We began with a nanobody of 116 residues, modelled against the bacterial enzyme thiosulfate sulfurtransferase GlpE. These were the two chains.

Target, GlpE: MSNWTHITADELLPNITEWNIVDIRDGNAFSQGHIPGAFHLTNDNVYDYIHKHDFTTPLVVVCYVGNSSRGAAEVLSNSGFENVYSLDGGMSFWRSAHPNIIEFQDD

Starting binder: EVQLQASGGGLVQAGGSLRLSCAASRSILGFIRMGWYRQAPGKQRELVASINILGRKNYPDSVKGRFAISRDNAENTVYLQMNSLKPEDTAVYYCNTRDLYGRDFWGQGTQVTVSS

Predicted complex (target, then binder):
């Protein structure tokens, strides 16, 4: 049984430094702006991600508009993560709600 | 998208063993779950073994103790070792994967026939 839930941008904001955030959008979208501290999660790195991270820390899944992150949230919840959230409205809404709280990939 | 190639089926006498292979066209590290299903004529497709990204394995009671799933990440292959085969294990066996985005991918089936 999956046990993921929804979270809004305003509910996530105070937790962005303490919770784990994963962004499942394509690499170009991630590079052009993501929530500060978000990890770009793909099929290529999900194995290492799951094996490196504490399952008890809340995990927020971010997509473009909040639809595909629900599927990924269900999958990650079934993989052992205890507190998984899907961000309502995805990165699209985050940009609207918190336009000054966006990180760009420059590594 | 991934392509899955199931192989290793055949005819075997009751009590015998077979090993099925499911070769993926790309790295299997990204699959949240991989598994084997079977379908006998006139019956619904049923799970016979799964292995998730953490290595946790699951089996229905009908095959527990006789079947063993394993994965070889370097070979991008998932195996099903089937021991102590019974005529009721006769079916077409399919491998399946599920990715991070919740998409399911299916291989072509391989026939297993167990004679009494």
């Amino acid at each position: 049984m999956s046990n993921w839930t929804h979270i809004t941008a305003d509910e996530l904001l105070p937790n962005i430094t303490e919770w784990n955030i994963v962004d499942i959008r394509d690499g170009n979208a991630f590079s052009q702006g993501h929530i500060p501290g978000a990890f770009h999660l793909t099929n290529d790195n999900v194995y290492d991600y799951i094996h490196k991270h504490d399952f008890t820390t809340p995990l927020v899944v971010v997509c473009y508009v909040g639809n595909s992150s629900r599927g990924a949230a269900e999958v990650l919840s079934n993989s052992g993560f205890e507190n998984v959230y899907s961000l309502d409205g995805g990165m699209s809404f985050w940009r609207s709600a918190h336009p000054n709280i966006i990180e760009f990939q420059d590594d | 998208e991934v392509q899955l190639q199931a192989s290793g089926g055949g005819l075997v006498q009751a009590g015998g063993s077979l090993r099925l292979s499911c070769a993926a066209s790309r790295s299997i590290l990204g699959f949240i779950r991989m598994g084997w299903y079977r379908q006998a004529p006139g019956k619904q497709r049923e799970l016979v073994a799964s292995i998730n990204i953490l290595g946790r394995k699951n089996y229905p009671d009908s095959v527990k103790g006789r079947f063993a799933i394993s994965r070889d990440n370097a070979e991008n292959t998932v195996y099903l070792q089937m021991n102590s085969l019974k005529p009721e294990d006769t079916a077409v066996y399919y491998c399946n994967t599920r990715d991070l985005y919740g998409r399911d991918f299916w291989g072509q089936g391989t026939q297993v026939t167990v004679s009494s």

Binder residues are numbered straight along the chain shown, not by an antibody scheme. Every structure and every binding outcome in this talk was computed, not measured, so take each effect as a prediction.

The binder sat on a largely greasy patch of the target, built from helix residues such as V46, Y47, I50, V75 and L76, with a more polar loop, L41 to N43, at one edge. All three of its variable loops took part. In CDR1, L29 lay against the target's Y47, and I32 against V46 and V75. In CDR2, I53 covered V46, Y47 and I50, while L54 reached I50 and F55. In CDR3, D99 met N43, and Y101 touched I24 and N43. Between them, L100 nestled among L41, T42 and L76, and its backbone hydrogen-bonded to N43. Each trial changed the best design so far, which I will call the incumbent.

Trial 1: position 53

The first substitution was I to V at position 53, in the middle of CDR2. The isoleucine rested on the target's V46, Y47 and I50. A change was made to the binder, and the predicted outcome for binding was no change, so the incumbent kept its isoleucine. The valine still touched Y47 and I50 but let go of V46. Both side chains are greasy and differ by a single carbon, which probably explains how little was at stake.

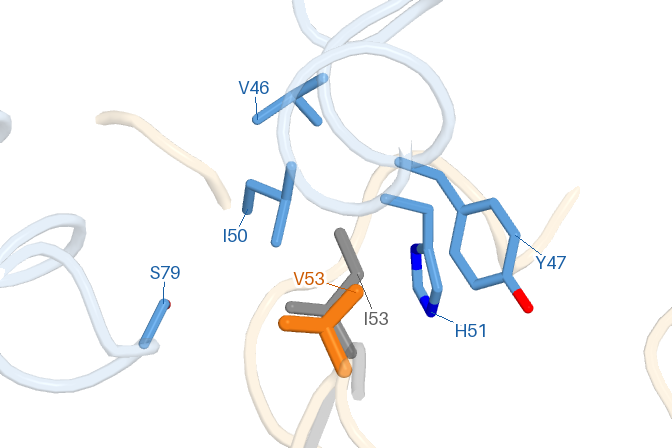
I to V at position 53, with the old side chain in gray, the new one in orange and the target's V46, Y47, I50, H51 and S79 in blue. In every panel, a dashed line is a polar contact in that particular model; the text counts only contacts that most of the models share.

Trial 2: position 26

Next came R to Q at position 26, near the start of CDR1. The arginine had no lasting contact with the target. Computed against the incumbent, the substitution was flat for predicted binding, and the arginine stayed. Glutamine made no steady contact either. It removed a positive charge, but with neither side chain engaged, that charge probably mattered little to the target.

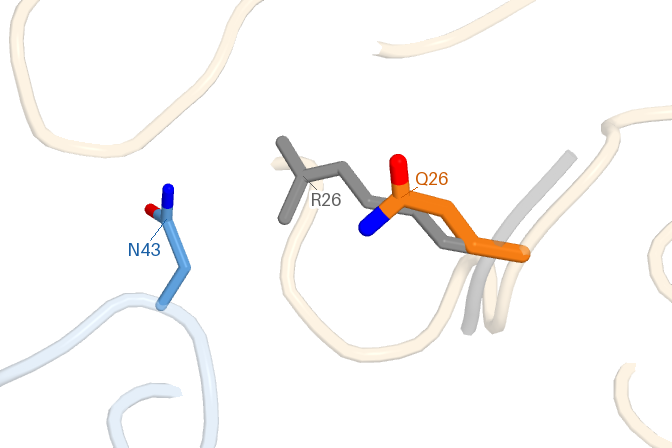
R to Q at position 26, with the target's N43 drawn.

Trial 3: position 32

Here the substitution was I to M at position 32, in CDR1. The isoleucine touched V46 and V75, two greasy residues on the target's helices. The predictions said that methionine likely favored complex formation: a plain improvement, and M32 was carried into the incumbent. The new side chain kept both contacts and added I50 and L76, although L54 of the binder lost its hold on I50 in this model. Methionine is long, flexible and greasy, so it could probably cover more of this nonpolar surface.

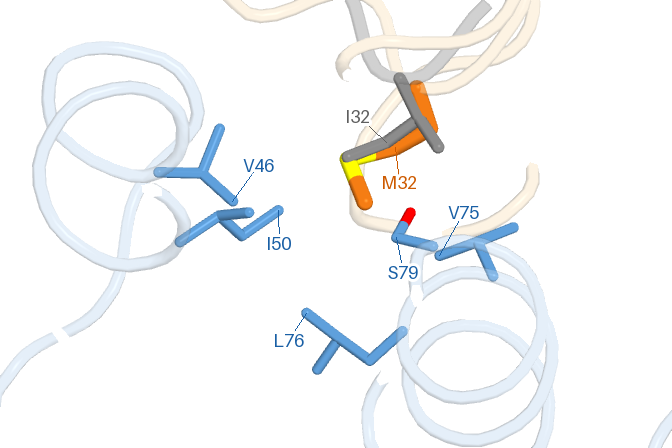
I to M at position 32, with the target's V46, I50, V75, L76 and S79 drawn.

Trial 4: position 57

We moved to K to T at position 57, toward the end of CDR2. The lysine had no steady contact with the target. The change was predicted to be neutral for binding, and the lysine stayed. Threonine did not reach the target either. L54 regained its contact with I50 in this model, yet the ranking hardly moved. Swapping a long charged side chain for a short polar one probably counts for little where neither meets the target.

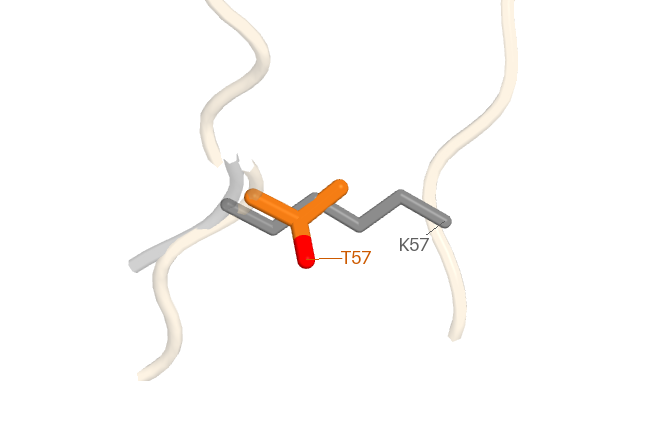
K to T at position 57, where no target residue is close enough to be drawn.

Trial 5: position 102

The substitution was G to A at position 102, in CDR3. Glycine has no side chain, and this one made only marginal contact with the target's V75. The change seemed to help in the predictions, by a plain margin, and A102 joined the incumbent. Alanine settled against the target's G71, and L54 again touched I50. The likely reason is modest: one small methyl group filled a little space beside a residue that has no side chain of its own.

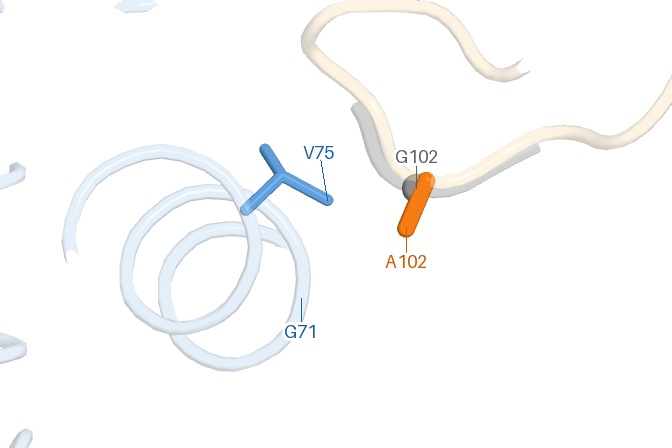
G to A at position 102, with the target's G71 and V75 drawn.

Trial 6: position 102 again

The same position was then taken from A to E. The alanine lay against G71. A change was made to the binder, and the predicted outcome for binding was a decline, a large one, so alanine stayed. Glutamate still touched G71 and also reached V75. Around it, though, L54 traded H51 for S79, and R98 of the binder lost V75. Glutamate is bulky and negatively charged, and the target's own acidic E74 is close by, so crowding and like charges may both have counted against it.

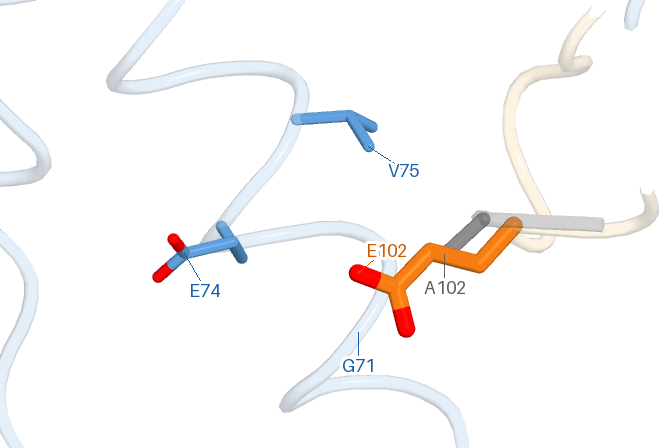
A to E at position 102, with the target's G71, E74 and V75 drawn.

Trial 7: position 101

Next was Y to F at position 101, in CDR3. This substitution removes only the tyrosine's hydroxyl group. The tyrosine touched the target's I24 and N43. Computed against the incumbent, the result was flat for predicted binding, and the tyrosine was retained. Phenylalanine kept both contacts. The aromatic ring probably does most of the work here, with the hydroxyl adding little.

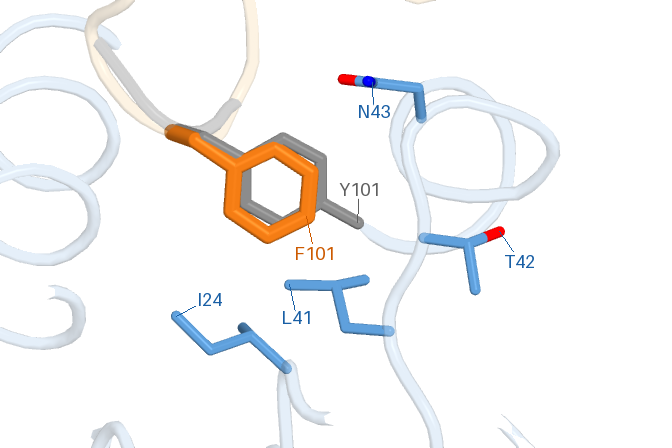
Y to F at position 101, with the target's I24, L41, T42 and N43 drawn.

Trial 8: position 54

In CDR2, the substitution was L to Y at position 54. The leucine sat against I50, H51 and F55 of the target. The predictions said that tyrosine likely disfavored complex formation, a plain decline, and the leucine stayed. Yet the tyrosine kept all three contacts, added S79, and made a side-chain hydrogen bond to the backbone of I50. On paper that looks richer. The contacts do not explain the result, and it is a useful warning against judging a substitution by counting them.

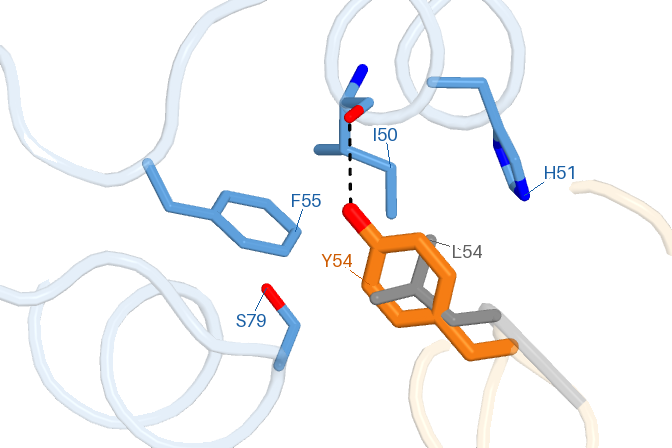
L to Y at position 54, with the target's I50, H51, F55 and S79 drawn.

Trial 9: positions 29 and 31

Two substitutions arrived together in CDR1: L to W at position 29 and F to M at position 31. The leucine lay against the target's Y47, while the phenylalanine had no steady contact. The paired change was predicted to help binding, plainly, and both residues entered the incumbent. W29 still met Y47, and M31 still met nothing on the target. Tryptophan offers a larger aromatic surface to Y47, which may have helped, but the pair was tested as one and neither substitution can claim the gain.

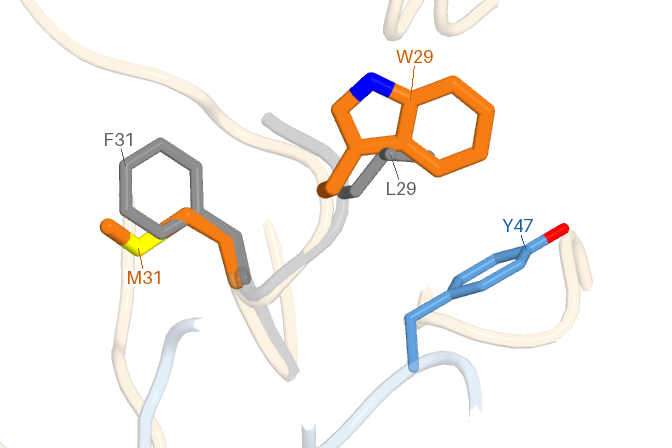
L to W at position 29 with F to M at position 31, and the target's Y47 drawn.

Trial 10: position 29 alone

Now W to G at position 29, leaving M31 in place. The tryptophan was resting on Y47. This change seemed to hurt predicted binding, again by a plain margin, so the tryptophan stayed. Glycine scarcely met Y47. Elsewhere, I53 lost V46 and L54 lost H51. With no side chain at position 29, the binder probably gave up useful cover over the target's tyrosine. This shows that W was preferred to G, not that it was better than the original L.

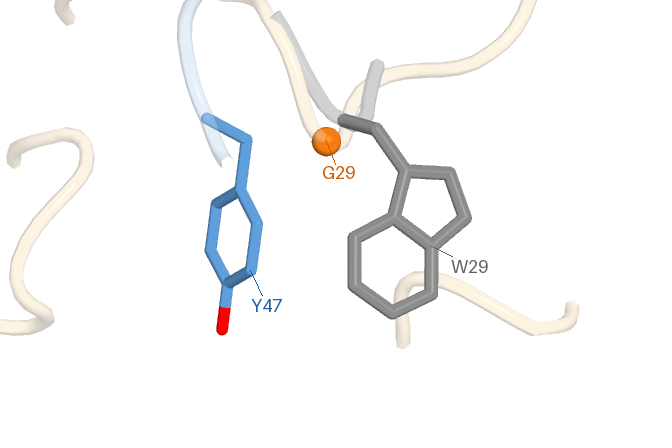
W to G at position 29, with the target's Y47 drawn.

Trial 11: positions 53 and 100

Two substitutions were combined: I to V at position 53 and L to F at position 100. The isoleucine covered V46, Y47 and I50. The leucine, in CDR3, touched L41, T42 and L76, and its backbone hydrogen-bonded to N43. A change was made to the binder, and the predicted outcome for binding was a large decline. The incumbent stood. V53 kept only Y47. F100 touched I24, L41, T42, N43 and V46, but lost L76 and the backbone hydrogen bond. D99 also lost its hydrogen bond and its packing against N43. The larger ring may have disturbed this loop, though the pair alone cannot assign blame.

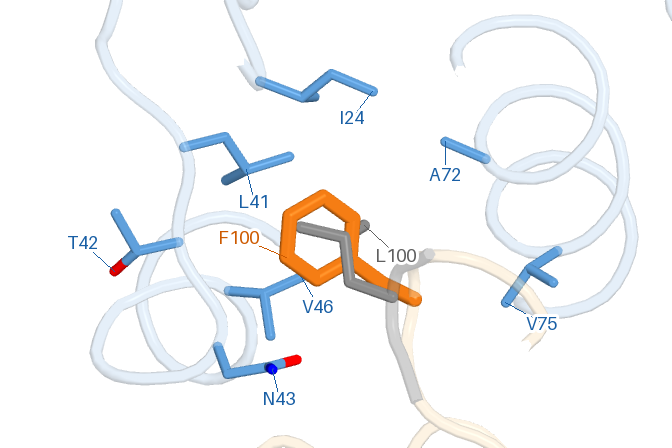
L to F at position 100, from the trial that also carried I to V at position 53, with the target's I24, L41, T42, N43, V46, A72 and V75 drawn.

Trial 12: positions 29 and 34

Another pair in CDR1 followed: W to E at position 29 and M to A at position 34. The tryptophan lay on Y47, and the methionine had no steady target contact. Computed against the incumbent, the pair was flat for predicted binding, and neither substitution was kept. E29 still touched Y47, and A34 touched nothing. Perhaps a side chain that reaches Y47 is enough here, aromatic or not. Since the two changes came together, one could also have masked the other.

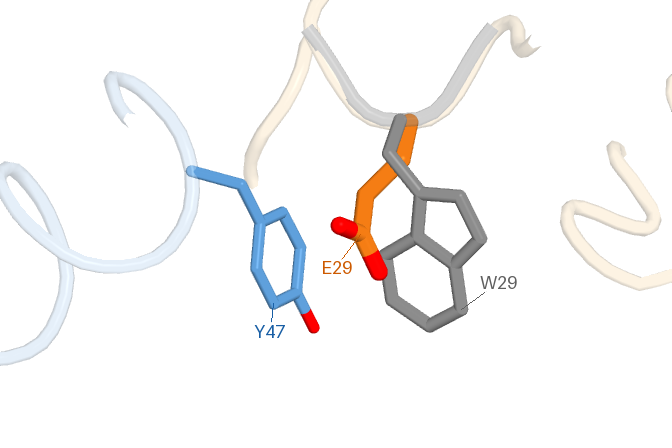
W to E at position 29, from the trial that also carried M to A at position 34, with the target's Y47 drawn.

Trial 13: position 98

The substitution was R to V at position 98, at the start of the CDR3 contacts. The arginine lay against the target's V75. Valine likely left complex formation unaffected, according to the predictions, and the arginine stayed. The shorter side chain only grazed V75, and I53 lost V46. Arginine's reach and charge probably contributed little at this spot.

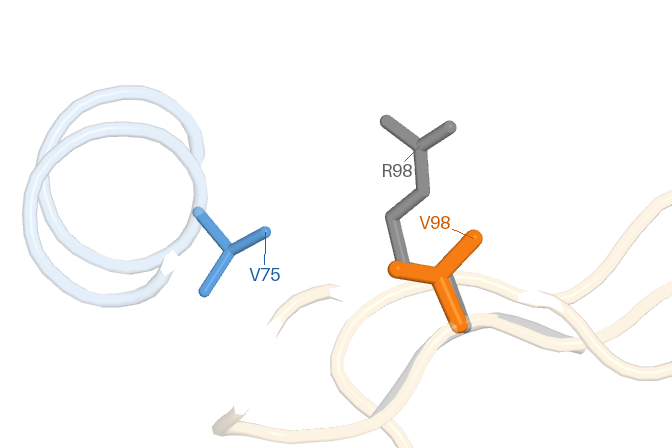
R to V at position 98, with the target's V75 drawn.

Trial 14: position 102 revisited

A to E at position 102 came round again, now with W29 and M31 in the incumbent. The alanine sat on G71. The change was predicted to hurt binding, and by a large margin, so alanine stayed. As before, glutamate touched G71 and V75, while L54 lost H51 and R98 lost V75. The same inference holds: a bulky acid probably fits poorly beside G71 and near E74.

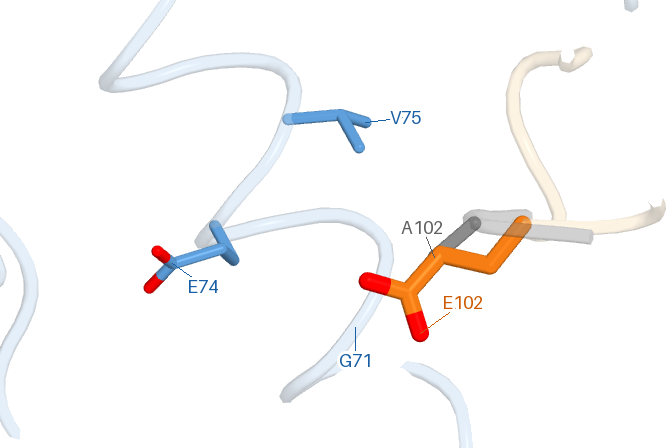
A to E at position 102 in the later incumbent, with the target's G71, E74 and V75 drawn.

Trial 15: position 57 revisited

K to T at position 57 also returned. The lysine still had no steady contact with the target. The change seemed to do nothing for predicted binding, and the lysine stayed. Threonine found no contact either, which again suggests a position too remote for its charge or size to matter much.

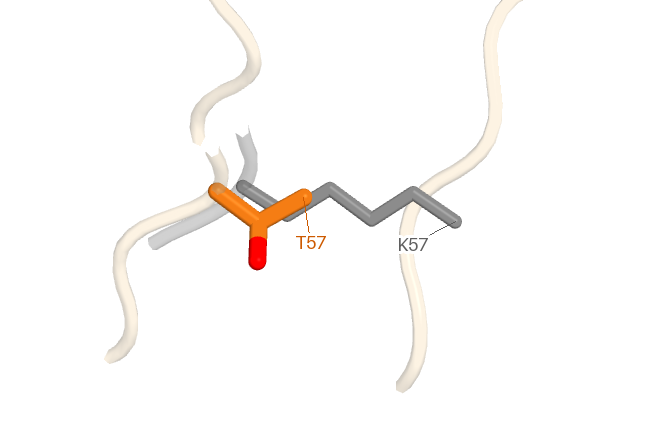
K to T at position 57 in the later incumbent, where no target residue is close enough to be drawn.

Trial 16: position 32 reversed

This substitution took position 32 back from M to I. The methionine was touching V46, I50, V75 and L76. A change was made to the binder, and the predicted outcome for binding was a decline, plain in size, so methionine stayed. Isoleucine held only V75. This agrees with the earlier trial here: the longer greasy side chain probably covers the patch better.

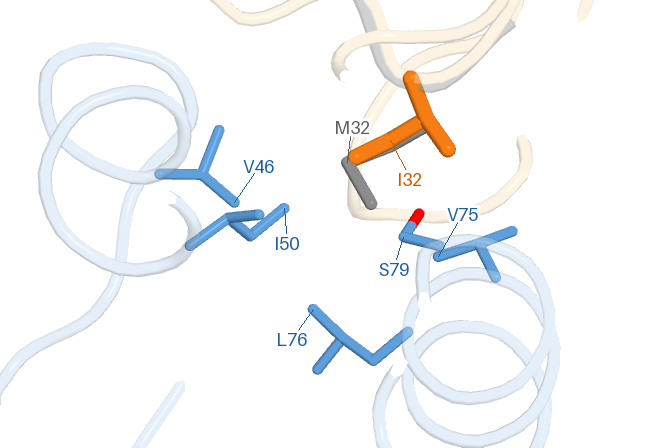
M to I at position 32, with the target's V46, I50, V75, L76 and S79 drawn.

Trial 17: position 100 alone

Finally, L to F at position 100, this time with I53 untouched. The leucine held L41, T42 and L76, with its backbone hydrogen-bonded to N43. Computed against the incumbent, the substitution was strongly negative for predicted binding, and the leucine stayed. F100 again gained I24, N43 and V46 while losing L76 and the backbone hydrogen bond. M32 and I53 each lost V46, and L54 lost I50. So phenylalanine was enough by itself to cause a large decline, probably because its bulk displaced its neighbors.

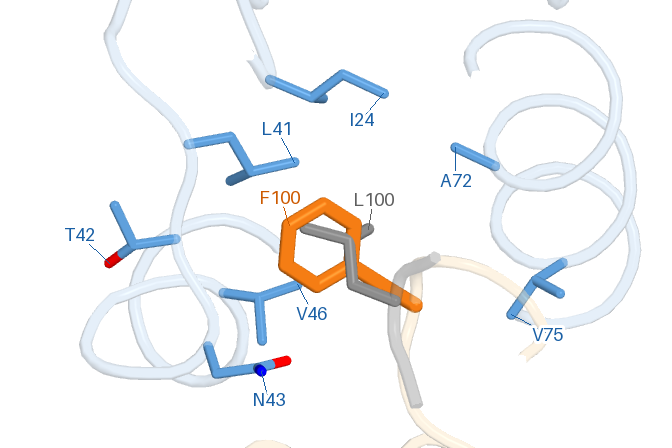
L to F at position 100 alone, with the target's I24, L41, T42, N43, V46, A72 and V75 drawn.

Where we ended

The best design was the incumbent left by trial 9. It carried W29, M31, M32 and A102, and was predicted to be far better than the start.

Final binder: EVQLQASGGGLVQAGGSLRLSCAASRSIWGMMRMGWYRQAPGKQRELVASINILGRKNYPDSVKGRFAISRDNAENTVYLQMNSLKPEDTAVYYCNTRDLYARDFWGQGTQVTVSS

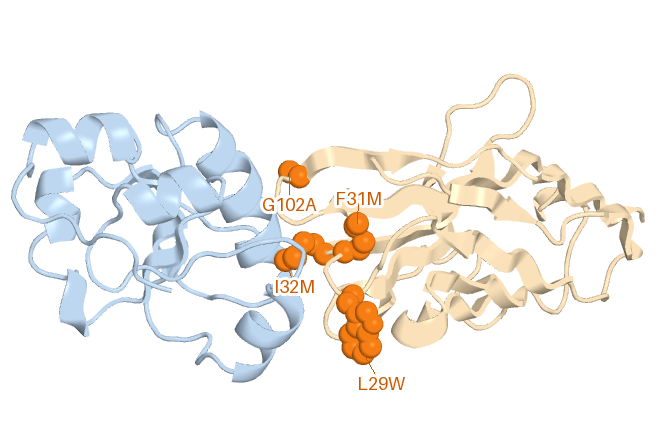
The whole final complex, with the target in pale blue, the binder in pale orange and the side chains that differ from the start as orange spheres.

What this target wants from a binder

The predictions favored greasy side chains over the V46, I50, V75 and L76 patch. Position 32 was the clearest case: methionine beat isoleucine in both directions. Position 53 tolerated valine when tested alone, so isoleucine was suitable but not essential. At position 54, leucine was preferred to tyrosine, even though tyrosine made more contacts.

Position 100 asked for leucine, which fitted among L41, T42 and L76 while its backbone bonded to N43. Phenylalanine there is the thing to avoid. Position 101 accepted either tyrosine or phenylalanine beside I24 and N43. D99 met N43 throughout most of the models, but it was never changed, so its importance is untested.

Position 102, beside G71, favored something small and uncharged: alanine over glycine, and glutamate strongly disfavored. Position 29 favored a side chain that reaches Y47 over glycine. Whether tryptophan really surpasses leucine there remains open, because F31M came with it, and the near-equal glutamate variant carried a second change too. Positions 26 and 57 made no steady contact, and the substitutions tried there were neutral. The broader lesson is to fill the greasy patch with side chains that fit, and to be wary of bulk or negative charge where CDR3 sits close to the target.